Mutating a minibinder against a pyridoxamine 5'-phosphate oxidase domain protein

The binder covers two helical patches of its target, each with an adjoining loop. One offers isoleucine and alanines flanked by glutamates; the other runs from a glutamate, a threonine and a lysine into a glycine-containing loop. The target is a pyridoxamine 5'-phosphate oxidase N-terminal domain-containing protein from a Gammaproteobacteria bacterium, and the 91-residue minibinder meets it mainly through four strands.

Target sequence: MTSIRSVNGSSRRELSEIECAEVLARPISATIAFLDGDGFPRMAPCWFLWSEEAFHTTSEPDKYHVKCLSANSRGSFCVEVADVTPSSRSNKQVKGIGRFEIVREGITEITSELWTKYLGTTKADGLSDNGRIVLRLRPDSISAHGSEFSLKRE

Starting binder: MSYYDLPRAAEIDDNYVIVLYNPERNFVQIYIYIKGKSYKLYAPLENGEFKLKSLNGKDLTLKLDKEGKVIKIEGDVPKELVEELIKEAFQ

Predicted starting complex, target first:
Amino acid sequence: MTSIRSVNGSSRRELSEIECAEVLARPISATIAFLDGDGFPRMAPCWFLWSEEAFHTTSEPDKYHVKCLSANSRGSFCVEVADVTPSSRSNKQVKGIGRFEIVREGITEITSELWTKYLGTTKADGLSDNGRIVLRLRPDSISAHGSEFSLKRE
Amino acid sequence: MSYYDLPRAAEIDDNYVIVLYNPERNFVQIYIYIKGKSYKLYAPLENGEFKLKSLNGKDLTLKLDKEGKVIKIEGDVPKELVEELIKEAFQ
Repeated sequence: MTSIRSVNGSSRRELSEIECAEVLARPISATIAFLDGDGFPRMAPCWFLWSEEAFHTTSEPDKYHVKCLSANSRGSFCVEVADVTPSSRSNKQVKGIGRFEIVREGITEITSELWTKYLGTTKADGLSDNGRIVLRLRPDSISAHGSEFSLKRE
Repeated sequence: MSYYDLPRAAEIDDNYVIVLYNPERNFVQIYIYIKGKSYKLYAPLENGEFKLKSLNGKDLTLKLDKEGKVIKIEGDVPKELVEELIKEAFQ
């Protein structure tokens, strides 16, 4: 077994445009945050699309987070990932804040792409979007950062 | 670790390609940003080829072999630049 000789870590840095686009393209869960009726922060995991500079997710219209976001549209999303090799770890995150809105156009196309992205098949076109809505957040601001660690071995 | 290969990307000037490949499903996602326009393309491997058409009515079609070599490009795009970006991303 090769022993680790040294470890180098980076300070937290801003992601480039291509790095941010890459994180947002991955078929990984996002977390959204929203406020309940008393203003308490709450979170829900979801599948998402980044499209036209906006975060999109779908939901049944009667879900708790939809009720909360209908009463207070302020929210945020977080997408994070780590890429690990035998000699390195790269941590990346993309976060945005803004106001969620309910979108009632293009639901079939958005749902179809979500299922294509996350299920890895173009045969998802036949899956029903019946009764679902789209929640869209156009960020007021985005925070995209990463850090890298490298291990030198003998 | 995921069942996917690590993402691959290539950049020339302000243009770039991101490739996400799922070897377990033989399924590819390609994101292309060229001269301010973006294209999203998804396809499974079928008959030794990826046959990709961009989403949302955008005019870009790609055909790649199973190793990611560009066989055909159709669309109002700089074809040599797109081909070079894809070649570099798949290396």

All structures and outcomes here are computed predictions, with no affinity measurements behind them. Each round mutates the best binder so far, called the reference, and is compared with it.

Round 1 applies p.Tyr4Phe + p.Val17Trp + p.Phe27Thr + p.Tyr42His to the starting binder. Binder Tyr4 rests on target Pro27, Val17 grazes target Ile18, Phe27 covers target Thr116 and Gly120 to Thr122, and Tyr42 hydrogen-bonds to target Glu113 while lying against Thr116 and Lys117. Predicted binding is far weaker, and the reference stays. No reliable bound arrangement emerges, so no single mutation can be blamed.

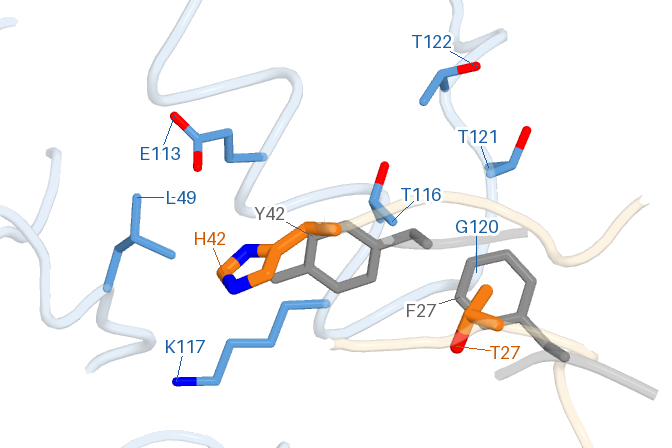
Mutations p.Tyr42His + p.Phe27Thr near target Glu113, Thr116 and Gly120, with old side chains gray, new ones orange and target residues blue. Throughout, dashed lines are the polar contacts of just the one model drawn; the text follows the consensus of the predictions, so the two can differ.

Round 2 tries p.Tyr4Phe + p.Glu11Ile + p.Leu20Phe + p.Pro44Asn. Binder Tyr4 meets target Pro27 and Leu20 meets target Ala25 and Arg26, while Glu11 and Pro44 skim target Ile18 and Thr122, respectively. Predicted binding is about the same, and the set is not kept. Phe20 takes over the Pro27 contact from position 4, and Asn44 hydrogen-bonds to target Gly120 and Thr122. Gains and losses may cancel.

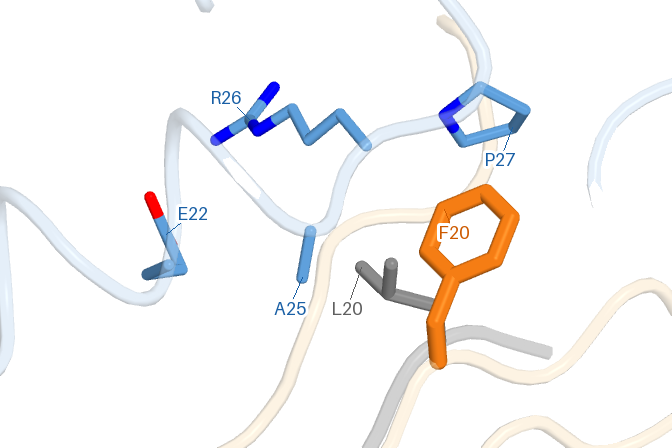
Mutation p.Leu20Phe beside target Ala25, Arg26 and Pro27.

Round 3 combines p.Pro7Ile + p.Glu11Asp + p.Ile18Leu + p.Tyr42Glu. Binder Pro7 touches target Glu22 and Arg26, and binder Ile18 sits against target Ile18, Ala21 and Glu22; Glu11 is marginal, and Tyr42 bonds to target Glu113. The result is much weaker predicted binding, with no dependable model of the complex. Glu42 might repel Glu113, but its effect is not isolated.

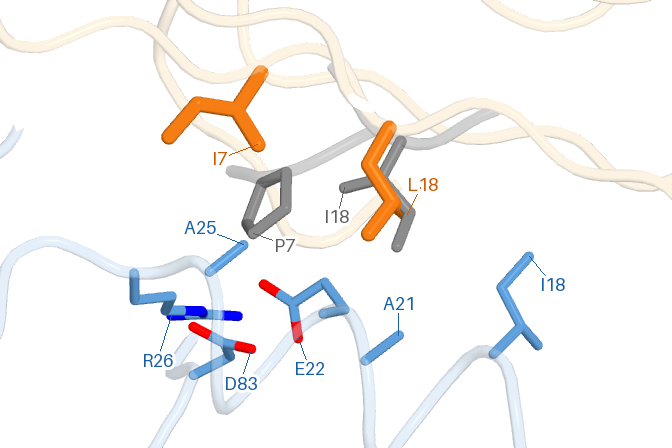
Mutations p.Ile18Leu + p.Pro7Ile, overlaid on the reference pose, near target Ile18, Glu22 and Arg26.

Round 4 makes p.Phe27Leu alone, replacing the third-strand ring that spans target Thr116 and Gly120 to Thr122. Predicted binding weakens sharply. Leucine keeps Thr116 and Gly120 but misses Thr121 and Thr122, suggesting that a branched hydrophobic group cannot cover this loop as a flat ring does.

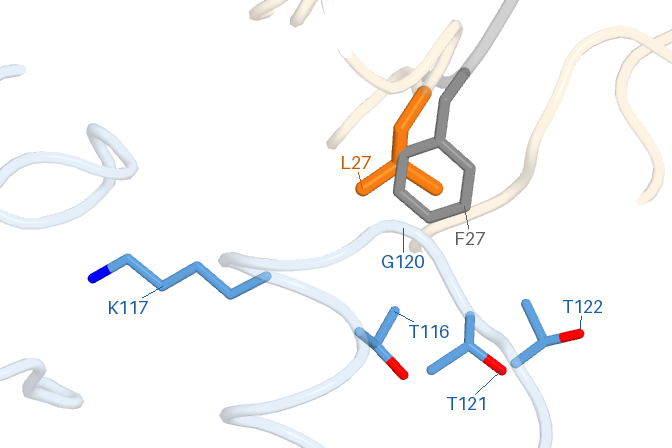
Mutation p.Phe27Leu against target Thr116 and Gly120 to Thr122.

In round 5, p.Tyr42Trp changes the fourth-strand residue that contacts target Glu113, Thr116 and Lys117. Predicted binding is weaker. Tryptophan retains only Thr116, and nearby contacts rearrange. The larger ring probably fits less well, and it lacks the hydroxyl that donates a hydrogen bond to Glu113.

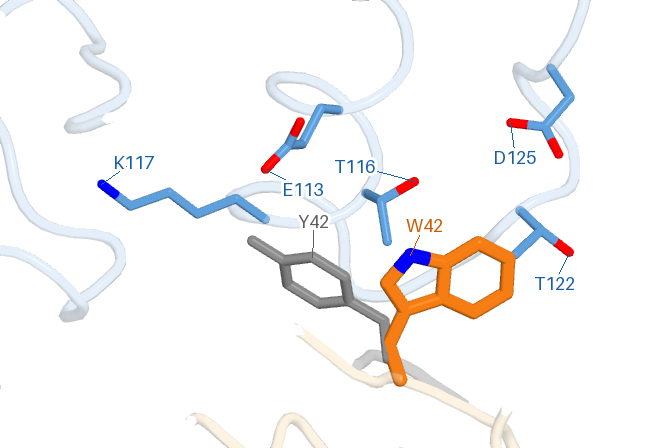
Mutation p.Tyr42Trp near target Glu113, Thr116 and Lys117.

Round 6 introduces p.Tyr4Lys + p.Tyr16Phe + p.Val17Ile + p.Phe27Tyr. Binder Tyr16 lies on target Glu17, Ile18 and Ala21, while Tyr4, Val17 and Phe27 sit as in round 1. Binding is predicted to be far weaker. Lys4 holds no lasting contact, Phe16 loses target Glu17, and Tyr27 loses target Thr121 and Thr122. Any of these losses could contribute.

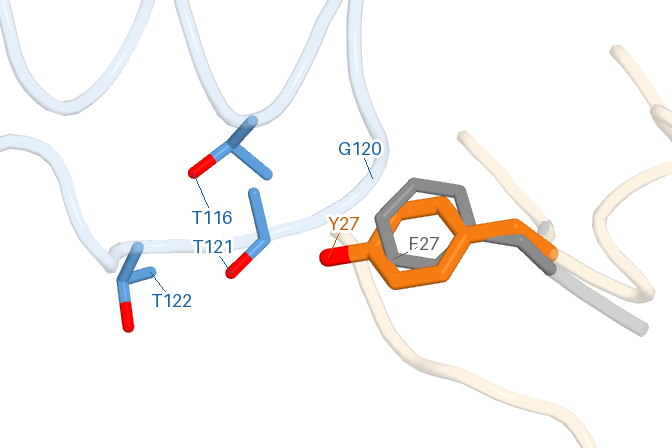
Mutation p.Phe27Tyr beside target Thr116 and Gly120 to Thr122.

Round 7 tests p.Phe27Met, again where the ring covers target Thr116 and the glycine loop. Much weaker predicted binding follows. Methionine reaches only target Gly120, and binder Arg25 loses its hydrogen bond to target Leu119. A flexible chain seems a poor substitute for a broad, rigid face.

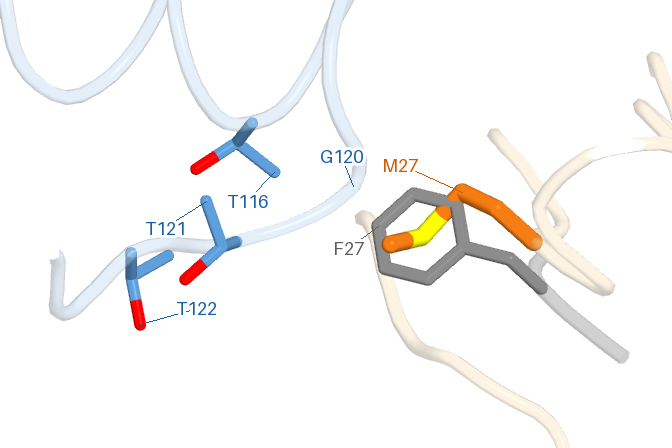
Mutation p.Phe27Met with target Thr116 and Gly120 to Thr122.

Round 8 makes p.Tyr16Asn on the second strand, where tyrosine spans target Glu17, Ile18 and Ala21. Predicted binding is far weaker. Asparagine touches only target Ile18, and is likely too small and polar to cover this helix face.

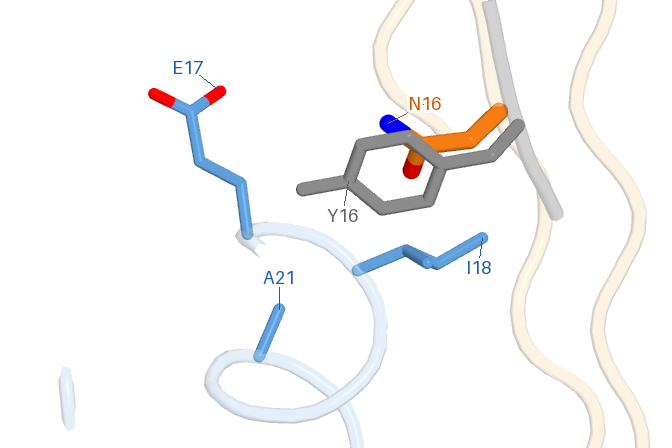
Mutation p.Tyr16Asn facing target Glu17, Ile18 and Ala21.

Round 9 joins p.Phe27Ile + p.Tyr33His + p.Tyr42Phe + p.Leu55Phe. Binder Phe27 covers the glycine loop, Tyr33 brushes target Glu17, and Tyr42 and Leu55 both meet target Glu113. The prediction is for greatly weakened binding. Both new phenylalanines reach target Thr116, but Ile27 keeps only Gly120 and position 42 loses its hydrogen bond. Those losses plausibly outweigh the added packing.

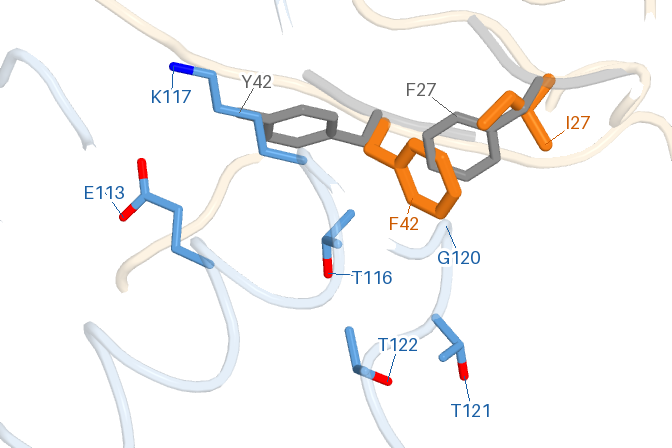
Mutations p.Tyr42Phe + p.Phe27Ile near target Glu113, Thr116 and Gly120.

In round 10, p.Arg25Ala shortens a binder loop residue that hydrogen-bonds to the backbone of target Leu119 and leans on Gly120. Predicted binding is weaker. Alanine makes no persistent contact, presumably because it lacks arginine's reach and side-chain donors.

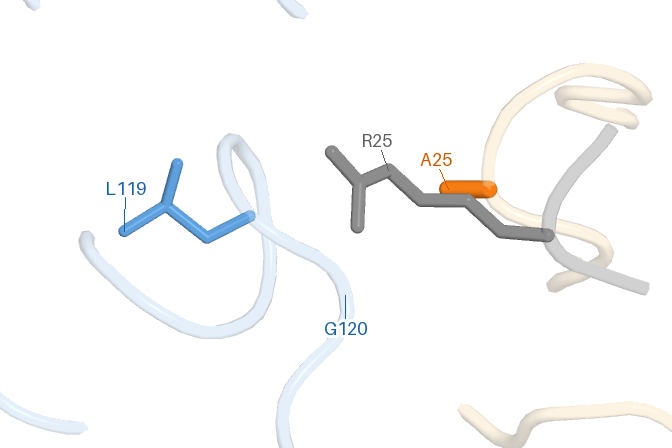
Mutation p.Arg25Ala beside target Leu119 and Gly120.

Round 11 uses p.Phe27Ala, reducing the side chain over target Thr116 and Gly120 to Thr122 to a methyl group. Predicted binding becomes far weaker, and the binder cannot be placed reliably. Together with leucine and methionine, this suggests that the phenyl ring is an anchor.

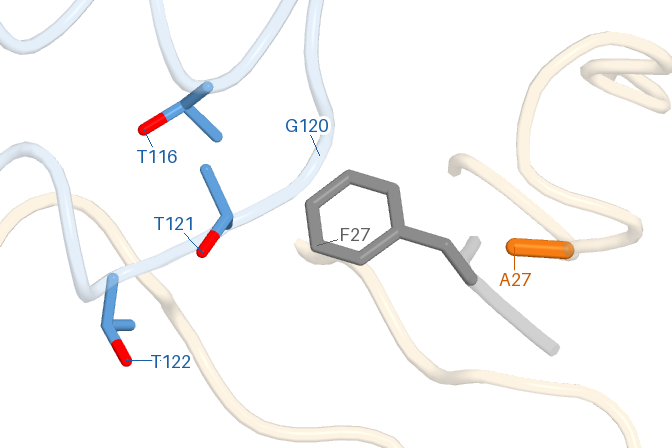
Mutation p.Phe27Ala near target Thr116 and Gly120 to Thr122.

Round 12 brings p.Tyr4Phe + p.Ala9Leu + p.Ile18Thr + p.Tyr33Phe. Binder Ala9 and Ile18 both press on target Ile18, with Tyr4 on target Pro27 and Tyr33 just reaching target Glu17. Binding is predicted to be much weaker, and no trustworthy pose results. Crowding at position 9 or lost hydrophobic surface at 18 is possible, but there are no contacts to confirm either.

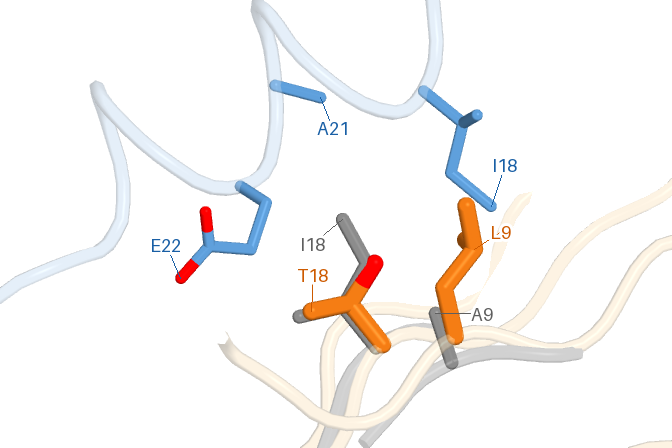
Mutations p.Ile18Thr + p.Ala9Leu, overlaid on the reference pose, near target Ile18, Ala21 and Glu22.

Round 13 makes p.Gln29Ile, replacing a third-strand amide bonded to the backbone of target Ala25. Predicted binding is essentially unchanged, so the starting binder remains the reference. Isoleucine settles against target Pro27, and that nonpolar contact may offset the missing hydrogen bond.

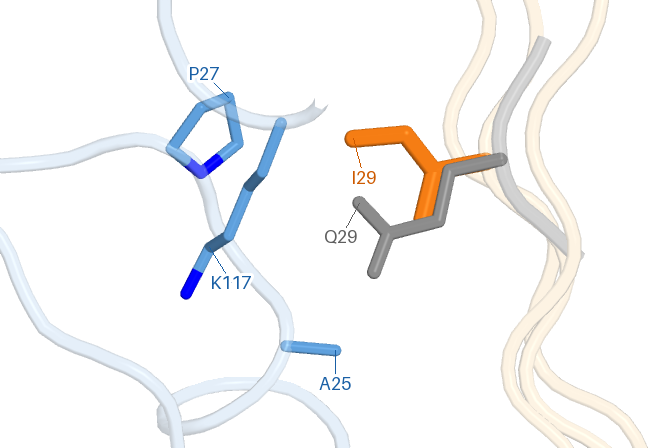
Mutation p.Gln29Ile among target Ala25, Pro27 and Lys117.

Round 14 combines p.Met1Ser + p.Asp5Tyr + p.Ala9Ser + p.Tyr33Arg. Binder Met1 touches target Val84, Asp5 has no stable partner, Ala9 meets target Ile18, and Tyr33 grazes target Glu17. Predicted binding is stronger, and all four mutations enter the reference. Ser1 loses its contact and Tyr5 skims target Arg26. Ser9 keeps its packing and adds a hydrogen bond to target Glu22, while Arg33 forms a salt bridge with target Glu17. Pairing these glutamates is a likely reason, though no mutation is tested alone.

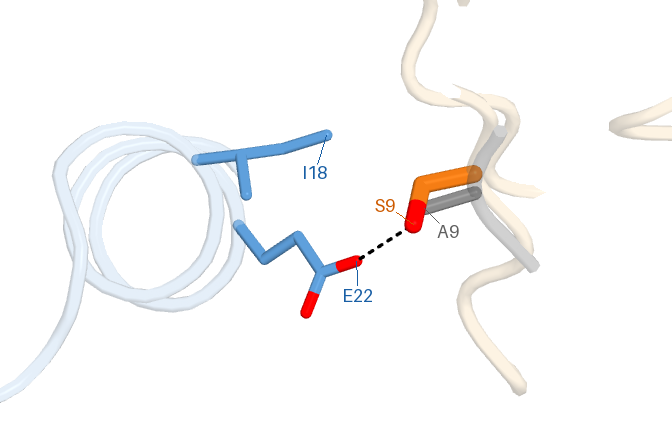
Mutation p.Ala9Ser beside target Ile18 and Glu22.

In round 15, p.Ile18Gln alters the binder's second strand where it meets target Ile18, Ala21 and Glu22. Predicted binding is far weaker than for the new reference, and the mutation is dropped. The complex has no reliable arrangement, probably because a polar amide suits this largely nonpolar patch poorly.

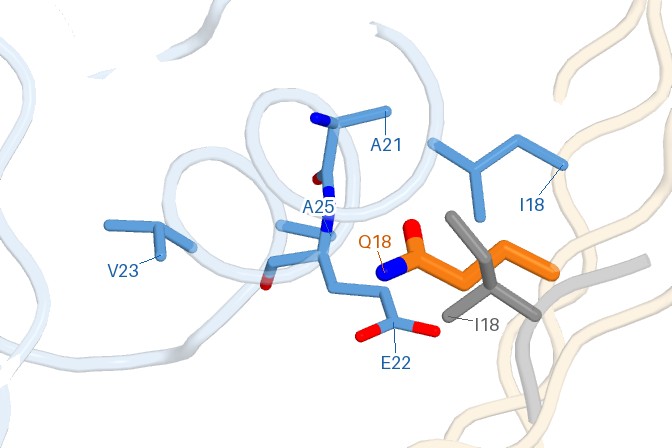
Mutation p.Ile18Gln facing target Ile18, Ala21 and Glu22.

Round 16 tests p.Gln29Asn, shortening the amide that bonds to the backbone of target Ala25. Stronger predicted binding results, and Asn29 is carried forward. It bonds instead to the backbone of target Lys117, while binder Lys40 trades its bond to target Trp50 for one to Ser51 and rests on Glu113. The shorter chain may let the sheet seat better. The Lys117 bond is no guarantee, since Gln29 also makes it in round 5.

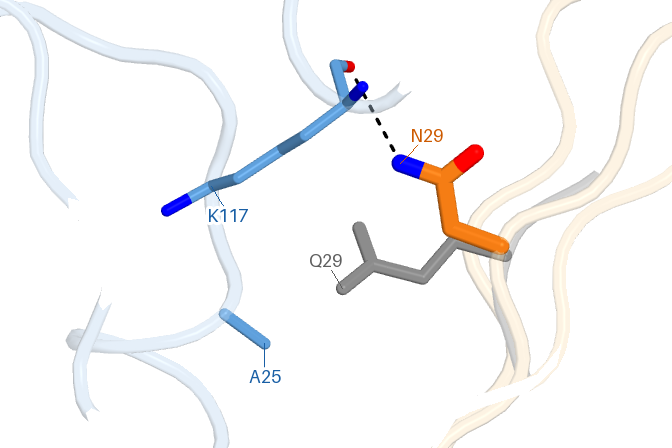
Mutation p.Gln29Asn with target Ala25 and Lys117.

Round 17 makes p.Asn56Arg in a binder loop that only brushes target Glu113. Predicted binding stays about level, and the reference is retained. Arginine forms salt bridges with target Glu109 and Glu113 and touches Ile110. These contacts do not explain the lack of gain, although exposed charge pairs often barely repay the cost of shedding water.

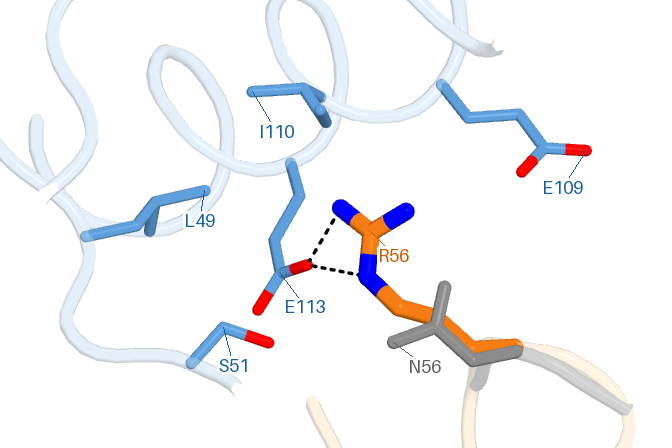
Mutation p.Asn56Arg near target Glu109, Ile110 and Glu113.

The best design overall is that of round 16, carrying p.Met1Ser + p.Asp5Tyr + p.Ala9Ser + p.Gln29Asn + p.Tyr33Arg. Its predicted binding is stronger than the starting binder's, and its interface is modelled with confidence.

Final binder: SSYYYLPRSAEIDDNYVIVLYNPERNFVNIYIRIKGKSYKLYAPLENGEFKLKSLNGKDLTLKLDKEGKVIKIEGDVPKELVEELIKEAFQ

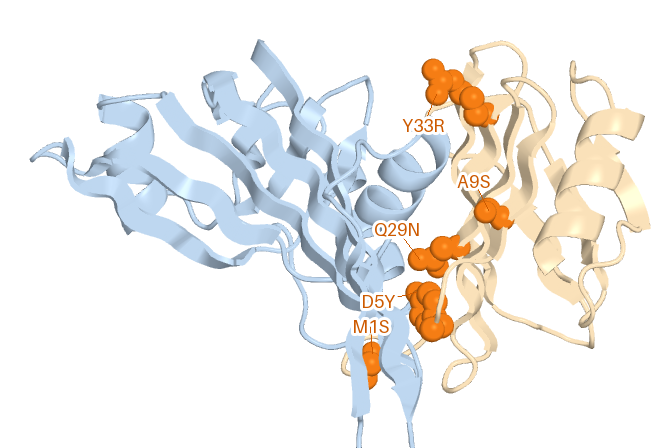
The final complex, with the target pale blue, the binder pale orange and side chains that differ from the start as orange spheres.

The predictions favor a binder that covers both patches with closely fitting side chains. On one, binder Phe27 lays a flat ring over target Thr116 and the glycine loop, Tyr42 offers a ring and a hydroxyl to target Glu113, and Arg25 reaches the backbone of target Leu119. On the other, the binder's aromatic Tyr16 and aliphatic Ile18 cover target Ile18 and Ala21. Between the patches, the short amide of Asn29 is preferred. Binder Ser9 and Arg33, which partner target Glu22 and Glu17, are supported only as part of a group.

The predictions argue against nonaromatic replacements at binder position 27, tryptophan at 42, alanine at 25 and polar amides at 16 or 18. Extra polar contacts from positions 44 and 56 bring no clear predicted gain in the variants tried.